Editing a minibinder against a Bacteroidia gliding motility protein

Target sequence: MKRISALLILLMPVLFAVQAQNKADKILEQFSANMQSKSSITAEFEYRFENTADGLSNSYNGILNLKGDMFRLEIAGQIIMSDGISLWTFLPDDEEVQLNSLEETEGLFTPAKLFASYTEDYKATYNKEYTIGPKTIHVIDLEPNDKSQGFTRAQMELDKNSLELISFSVFDKNNNKFSYIVNKFFTGKVTDDSIFVFDASEYPDVEIIDMR

Starting binder sequence: RRRRRRRRRRRRARVILQALPPLLLFFLFVFGPKGGNKRGEKIAEHLMQLMAQLVRYLSDDEDESAVRFFESFFSP

In silico complex, binder last:
Amino acid sequence: MKRISALLILLMPVLFAVQAQNKADKILEQFSANMQSKSSITAEFEYRFENTADGLSNSYNGILNLKGDMFRLEIAGQIIMSDGISLWTFLPDDEEVQLNSLEETEGLFTPAKLFASYTEDYKATYNKEYTIGPKTIHVIDLEPNDKSQGFTRAQMELDKNSLELISFSVFDKNNNKFSYIVNKFFTGKVTDDSIFVFDASEYPDVEIIDMR
Amino acid sequence: RRRRRRRRRRRRARVILQALPPLLLFFLFVFGPKGGNKRGEKIAEHLMQLMAQLVRYLSDDEDESAVRFFESFFSP
């Protein structure tokens, strides 16, 4: 009797932990499938940096467009574009665009190591839900199993009903928090792929720096 | 005019180097192998190449604080 009761008491915390992991995994699978099903994604966001120990913070508004393997990122006075083959970094105020090839992967790190470090060896846990007005928000924590990693955890906030991203945050060992807060989210808005390529005819004074 | 332009480029590169690692992690979690879509791997590769170019650029400009910050996410 007492041996069985002690075993049941030890098993209860494990069952709660497994349930929280299973719930998080299911929600992330649904979110990922939903995001991958869209023909295009347009997100207007605030990027925010905060140091939680001293209260310093900075923020920037930005826009991200995704379609297939193409992207356009506007942030901090720069427009970064890729059509899946080339990469343009456009600095309008400087009248300059840098052109790079995407087949060059030199030296700093390898894609295989990054995938192993960040995507194959982490744990997702359902943290909580909360309400803001009519919205209910899922909060999911993502923790790397390898404690030597540069970040200590990531956190996703998802609308419970729509499964749209509300925010994504990363926390490091130095009390820094890096956040993307989604202000507006559209799907299917990108009908013209020309936004993913730099068009020099629109900017006759631009200097093209070909770094390929 | 040249000093002003160089200071703006360095400031913008620092912001991008700070902002891109979290964005890359988002794409790896959502579009990587665990997410079941290998096409998101191309976007992650493109962002990694951008970050490598920015690190190289800032190293040439001797901005070690931004480079150390970037490296803290991706170096063992």

The site on this gliding motility protein was a broad, largely hydrophobic surface of strands and helices, bordered by the acidic Asp93, Asp94 and Glu96. The 76-residue binder lay against it with three helices and served as the first lead. All structures and binding effects described here were computed, not measured.

1. The first variant combined Leu20Tyr, Glu45Arg, Phe69Ser and Glu71Asp. Leu20 had grazed target Leu73 and Tyr180, Glu45 had touched target Pro111, Phe69 had rested on target Phe178, and Glu71 had no steady partner. The modelled interaction became much weaker. Tyr20 packed on target Leu73 and Ile80 and Arg45 kept its contact, but Ser69 touched nothing. The lost aromatic packing may have mattered, although no edit was isolated.

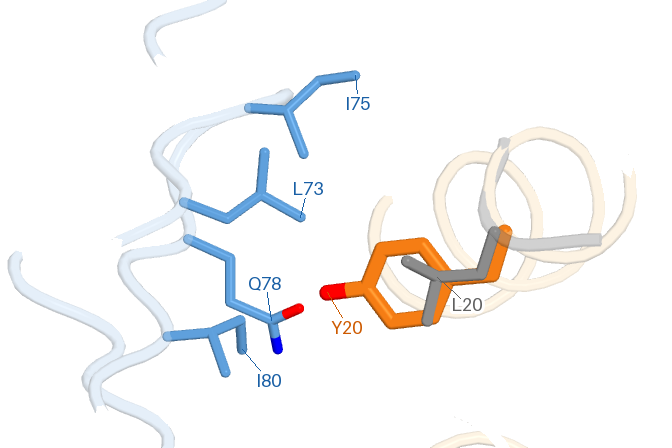
Leu20Tyr near target Leu73, Ile75 and Ile80, with the old side chain gray, the new one orange and target residues blue. Dashes in these pictures mark polar contacts in a single prediction; the text goes by what most predictions agree on, which may be fewer bonds.

2. Gln18Glu and Gln49Ile replaced two hydrogen-bonding side chains, which had engaged target Tyr47 and the backbone of target Leu102, respectively. The pair was predicted to be harmless but was not kept. Both side-chain bonds disappeared, while Ile49 packed on target Leu102 and Pro111, perhaps in compensation.

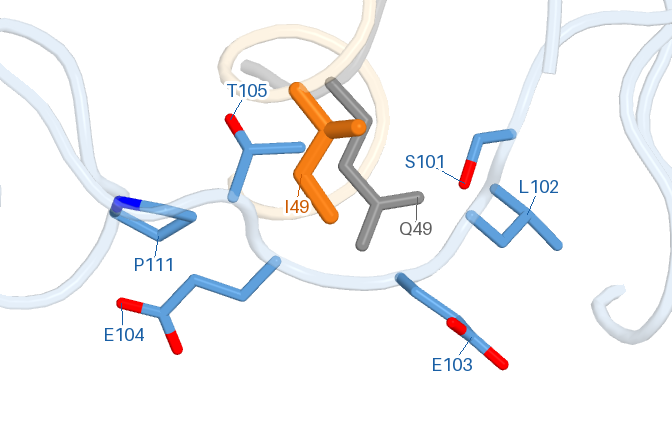
Gln49Ile beside target Leu102, Thr105 and Pro111.

3. Leu23Glu altered a first-helix residue that had packed on target Tyr180. This edit alone was predicted to impair binding severely, and no reliable bound arrangement emerged. Burying a carboxylate among hydrophobic side chains probably cost too much.

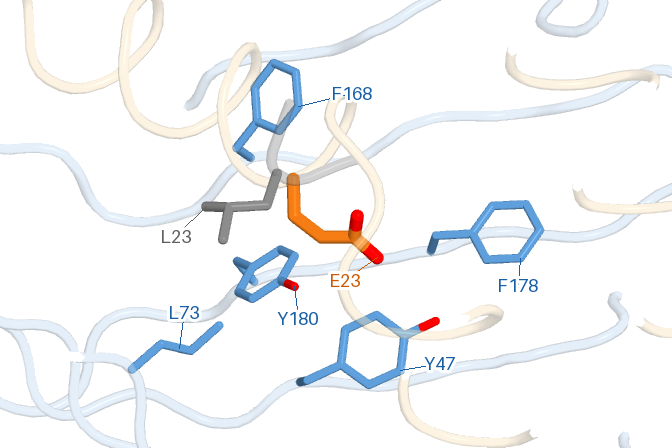
Leu23Glu, overlaid on the lead's pose, with target Tyr47, Leu73 and Tyr180.

4. Arg39Phe changed a second-helix residue that had only brushed target Asp69. Predicted binding was essentially unchanged, and the lead stood. Phe39 leaned on target Gln36, a polar neighbour that presumably offered the ring little.

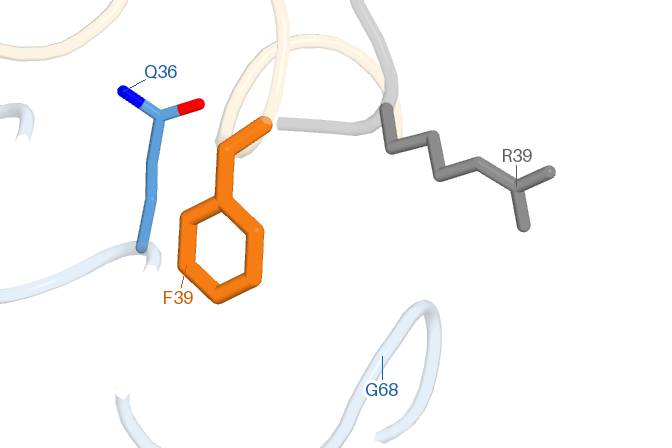
Arg39Phe near target Gln36 and Gly68.

5. Asn37Asp edited a loop residue that had hydrogen-bonded to target Gln36. The modelled interaction grew stronger, and this variant became the current lead. Asp37 still touched Gln36 without the bond, and binder Phe31 gained packing on target Leu66. The loop may have settled differently, but the contacts gave no clear explanation.

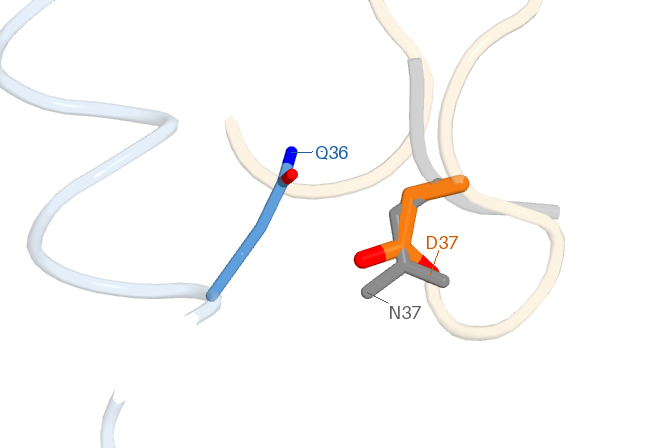
Asn37Asp beside target Gln36.

6. Leu25Ile came with Arg39Asn. Leu25 had sat among target Tyr118, Phe151, Phe168 and Val170, and Arg39 now bonded to the backbone of target Gln36. The edits were predicted to be neutral and were set aside. Ile25 retained all its partners except Tyr118, and Asn39 touched only target Gly68, suggesting that neither lost contact was essential.

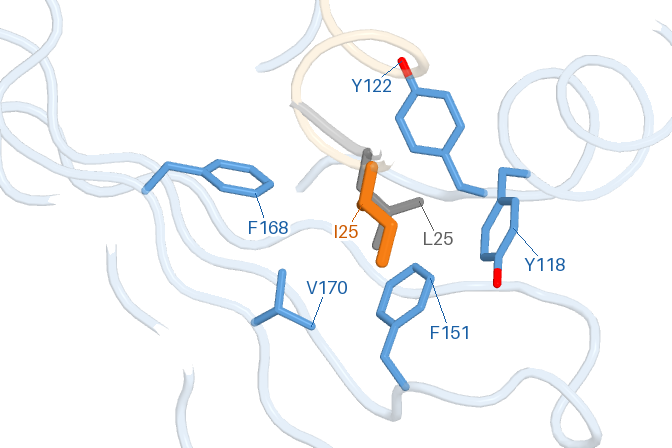
Leu25Ile among target Tyr118, Phe151, Phe168 and Val170.

7. Gln18Val, Leu23Val, Leu28Ile and Glu41Val introduced four β-branched side chains. On the target, Gln18 had contacted Tyr47, Phe49 and Phe178; Leu23, Tyr180; Leu28, Phe115 and Tyr118; and Glu41, Phe115. The set was predicted to be very harmful. No dependable complex was modelled, so the cause remained uncertain; such residues favor helices less, and Val23 may have underfilled its space.

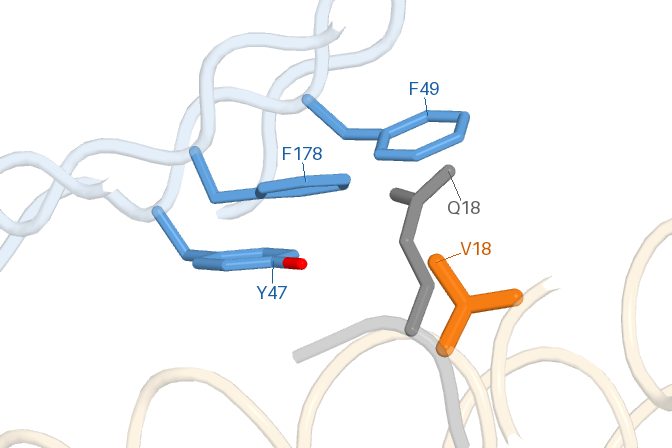
Gln18Val near target Tyr47, Phe49 and Phe178.

8. This variant carried Arg12Gln, Leu28Val, Phe29Leu and Gln49Ile. Arg12 had formed salt bridges with target Asp93 and Asp94, and Leu28 had touched target Phe115 and Tyr118. Phe29 had packed on target Tyr122, Leu142 and Phe168, while Gln49 bonded to the target backbone at Ser101 and Glu104. Together the edits were predicted to improve binding, and all four entered the current lead. Gln12 lost the salt bridges but kept a bond to the backbone of target Ala76, Val28 met target Phe115 and Thr119, and Leu29 kept its predecessor's partners. Ile49 packed on target Leu87, Asn100, Leu102 and Thr105. Better hydrophobic fit was a plausible reason, though Ile49 had brought no net gain in variant 2.

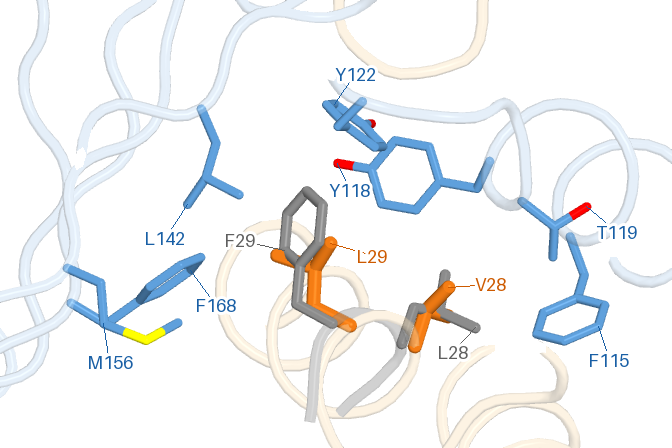
Phe29Leu and Leu28Val with target Phe115, Thr119, Tyr122, Leu142 and Phe168.

9. Pro76Gln replaced the binder's last residue, which had no lasting target contact. The edit was predicted to be harmless and was not adopted. Gln76 also stayed clear of the target, which likely explained the indifference.

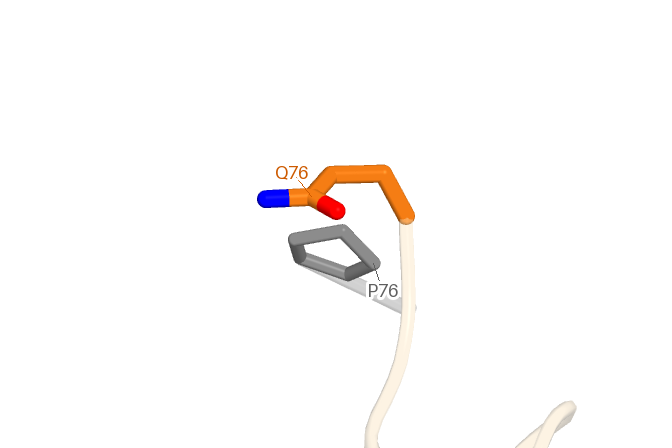
Pro76Gln, with no target residue near enough to draw.

10. Leu24Glu, Leu29Val, Lys34Ile and Phe74Leu were made together. On the target, Leu24 had touched Tyr118; Leu29, Tyr122, Leu142 and Phe168; Lys34, marginally, Tyr122; and Phe74, Leu114 and Tyr118. The modelled interaction weakened sharply. Glu24 merely grazed target Leu114, Val29 kept only Leu142, Ile34 touched nothing, and Leu74 traded Tyr118 for target Phe109. Withdrawal from the target's aromatic rings probably contributed, as may the new charge.

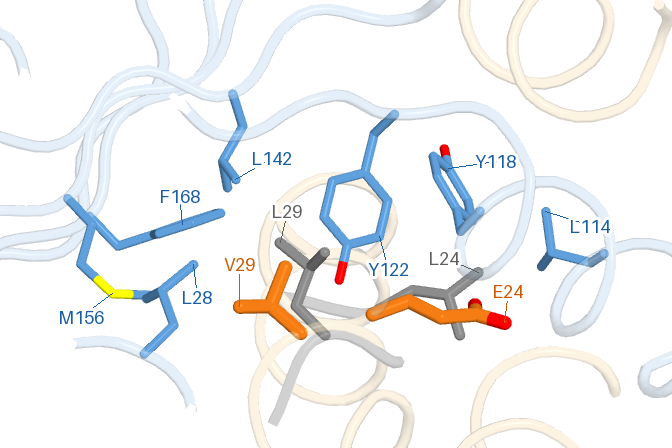
Leu29Val and Leu24Glu with target Leu114, Tyr118, Tyr122, Leu142 and Phe168.

11. Leu23Ala, Leu24Phe, Glu45Arg and Ile49Thr came next. Leu23 and Leu24 had touched target Tyr180 and Tyr118, respectively, Glu45 had touched target Leu102, and Ile49 had covered the patch around it. The combination was predicted to impair binding. Phe24 added target Phe115 and Ala23 still reached Tyr180, but Arg45 made only glancing contacts and Thr49 lost target Asn100 and Leu102. Reduced hydrophobic bulk at 23 and 49 may have outweighed the added ring.

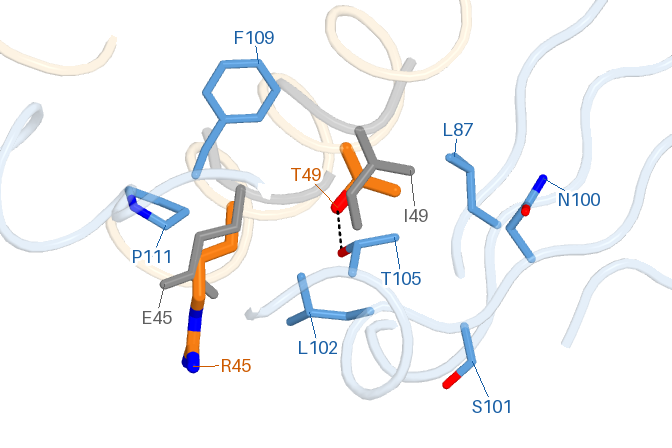
Ile49Thr and Glu45Arg near target Leu87, Asn100, Leu102 and Thr105.

12. Pro22Trp and Leu50Trp enlarged two interface residues. Pro22 had nestled against target Val170, Phe178 and Tyr180, and Leu50 against target Ile80. Predicted binding fell steeply, and the model could not place the binder with confidence. One or both indole rings probably lacked room.

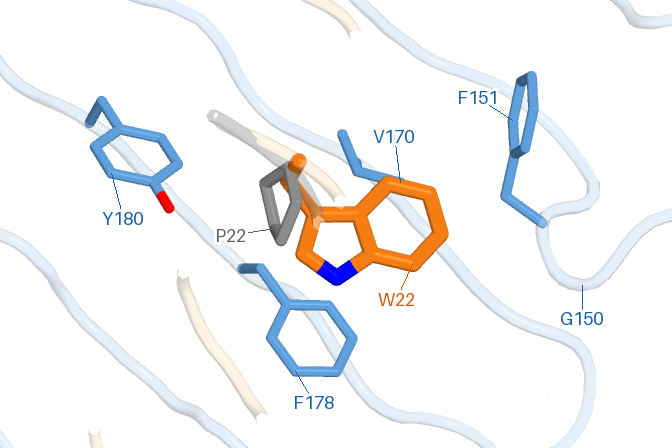
Pro22Trp among target Val170, Phe178 and Tyr180.

13. Leu25Gln accompanied Glu41Thr. Leu25 now lay among target Tyr118, Tyr122, Phe151 and Phe168, and Glu41 on target Phe115. The modelled interaction held about steady, leaving the lead in place. Thr41 scarcely reached Phe115. Gln25 lost Phe168 but hydrogen-bonded to Tyr122, which may have offset the cost of its polarity.

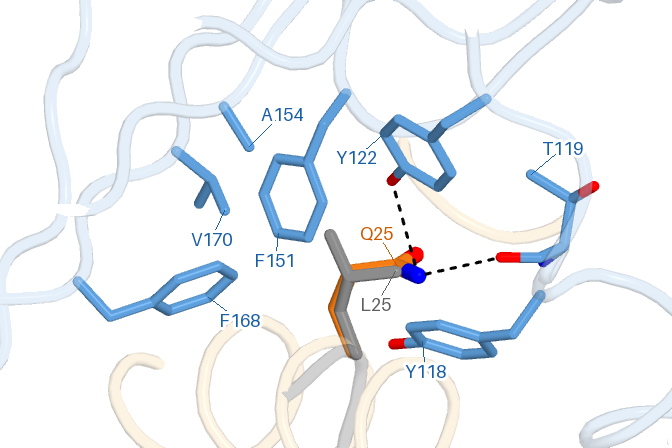
Leu25Gln with target Tyr118, Tyr122, Phe151 and Phe168.

14. Leu25Ile returned, paired with Glu45Ser. Leu25 had the same four aromatic neighbours, and Glu45 had rested on target Leu102. The pair was predicted to be helpful and gave the new current lead. Ile25 exchanged target Tyr122 for Val170, Ser45 barely reached Leu102, and binder Leu29 gained target Met156. Since Ile25 had been part of a neutral pair in variant 6, the gain may have depended on the edited neighbours at 28 and 29, or on removing Glu45's charge.

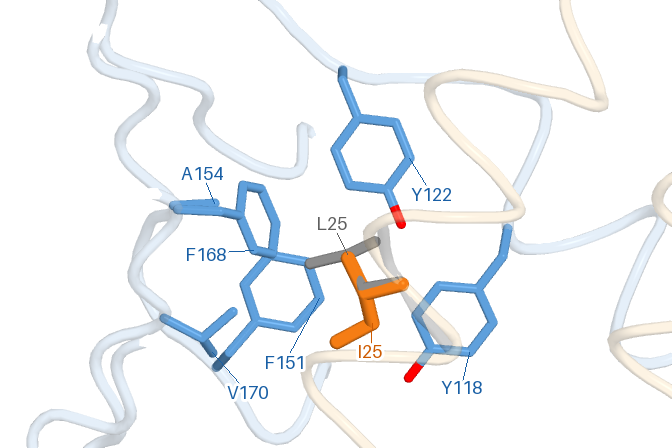
Leu25Ile with target Tyr118, Phe151, Phe168 and Val170.

15. Leu23Met, Val28Glu, Leu47Gly and Phe74Met altered all three helices. On the target, Leu23 had touched Tyr180; Val28, Phe115, Tyr118 and Thr119; Leu47, Phe71; and Phe74, Leu114. This variant was predicted to be harmful. Met23 added target Leu73 and Met74 kept Leu114, but Glu28 retained only Thr119 and Gly47 lost contact. Lost aromatic partners and a helix loosened by glycine were plausible causes.

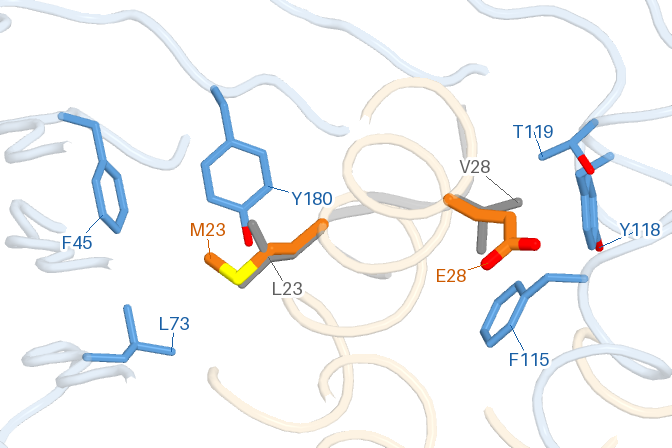
Val28Glu and Leu23Met with target Leu73, Phe115, Thr119 and Tyr180.

16. Gln18Glu was combined with Gly40Ala. Gln18 had bonded to target Tyr47 and packed on target Phe49 and Phe178, while Gly40 had skimmed target Phe115. Predicted binding hardly moved, and neither edit was retained. Glu18 largely withdrew and Ala40 packed on Phe115, possibly balancing each other.

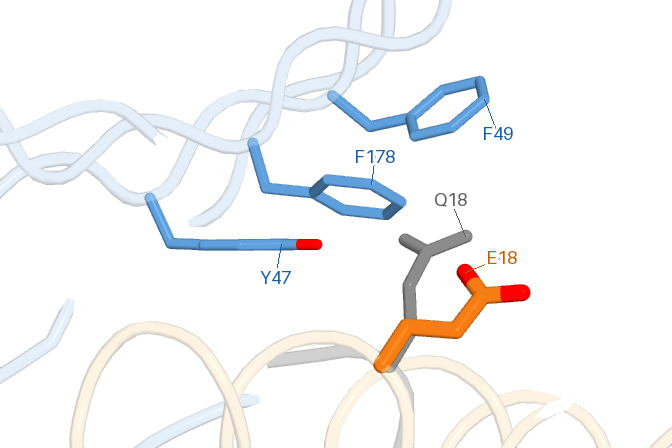
Gln18Glu near target Tyr47, Phe49 and Phe178.

The best design was variant 14, carrying Arg12Gln, Leu25Ile, Leu28Val, Phe29Leu, Asn37Asp, Glu45Ser and Gln49Ile. Its interface was modelled with confidence, and it was predicted to bind far better than the starting design.

Final binder sequence: RRRRRRRRRRRQARVILQALPPLLIFFVLVFGPKGGDKRGEKIASHLMILMAQLVRYLSDDEDESAVRFFESFFSP

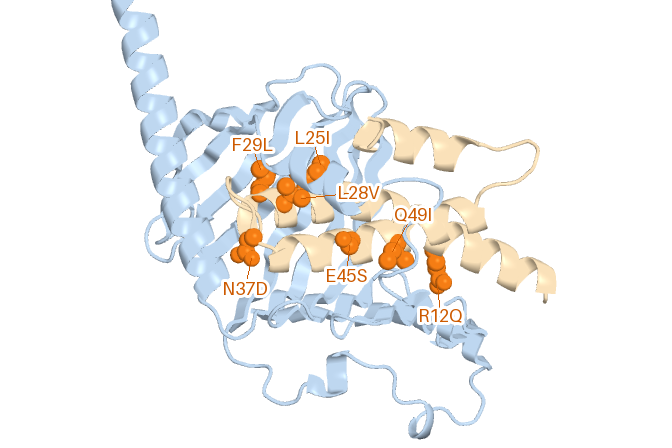
The final complex, with the target pale blue, the binder pale orange and side chains differing from the start as orange spheres.

The predictions favored a closely fitted hydrophobic first helix. Binder Pro22 and Leu23 met target Tyr180, Ile25 and Leu29 flanked target Phe168, and Val28 covered target Phe115 and Tyr118. Binder Phe26, never edited, packed on target Phe31, Met156 and Phe168. Every variant replacing Leu23 fared worse, although only glutamate was tested alone, whereas position 25 tolerated a hydrogen-bonding glutamine.

Elsewhere, the favored design placed Leu47, Ile49 and Leu50 against target Phe71, Leu87 and Ile80, respectively, and Phe69 on target Phe178. Aspartate at 37 was the only edit predicted to help on its own. Arginines at 5, 8 and 9 paired with the target's acidic border, while the salt bridges from 12 appeared dispensable and positions 39 and 76 were permissive.

The predictions argued most directly against a carboxylate at binder position 23. Less certainly, because the edits came in groups, they disfavored glutamate at 24 or 28, arginine at 45, tryptophan at 22 or 50, and trimming away hydrophobic contacts at 29, 47, 49 or 69.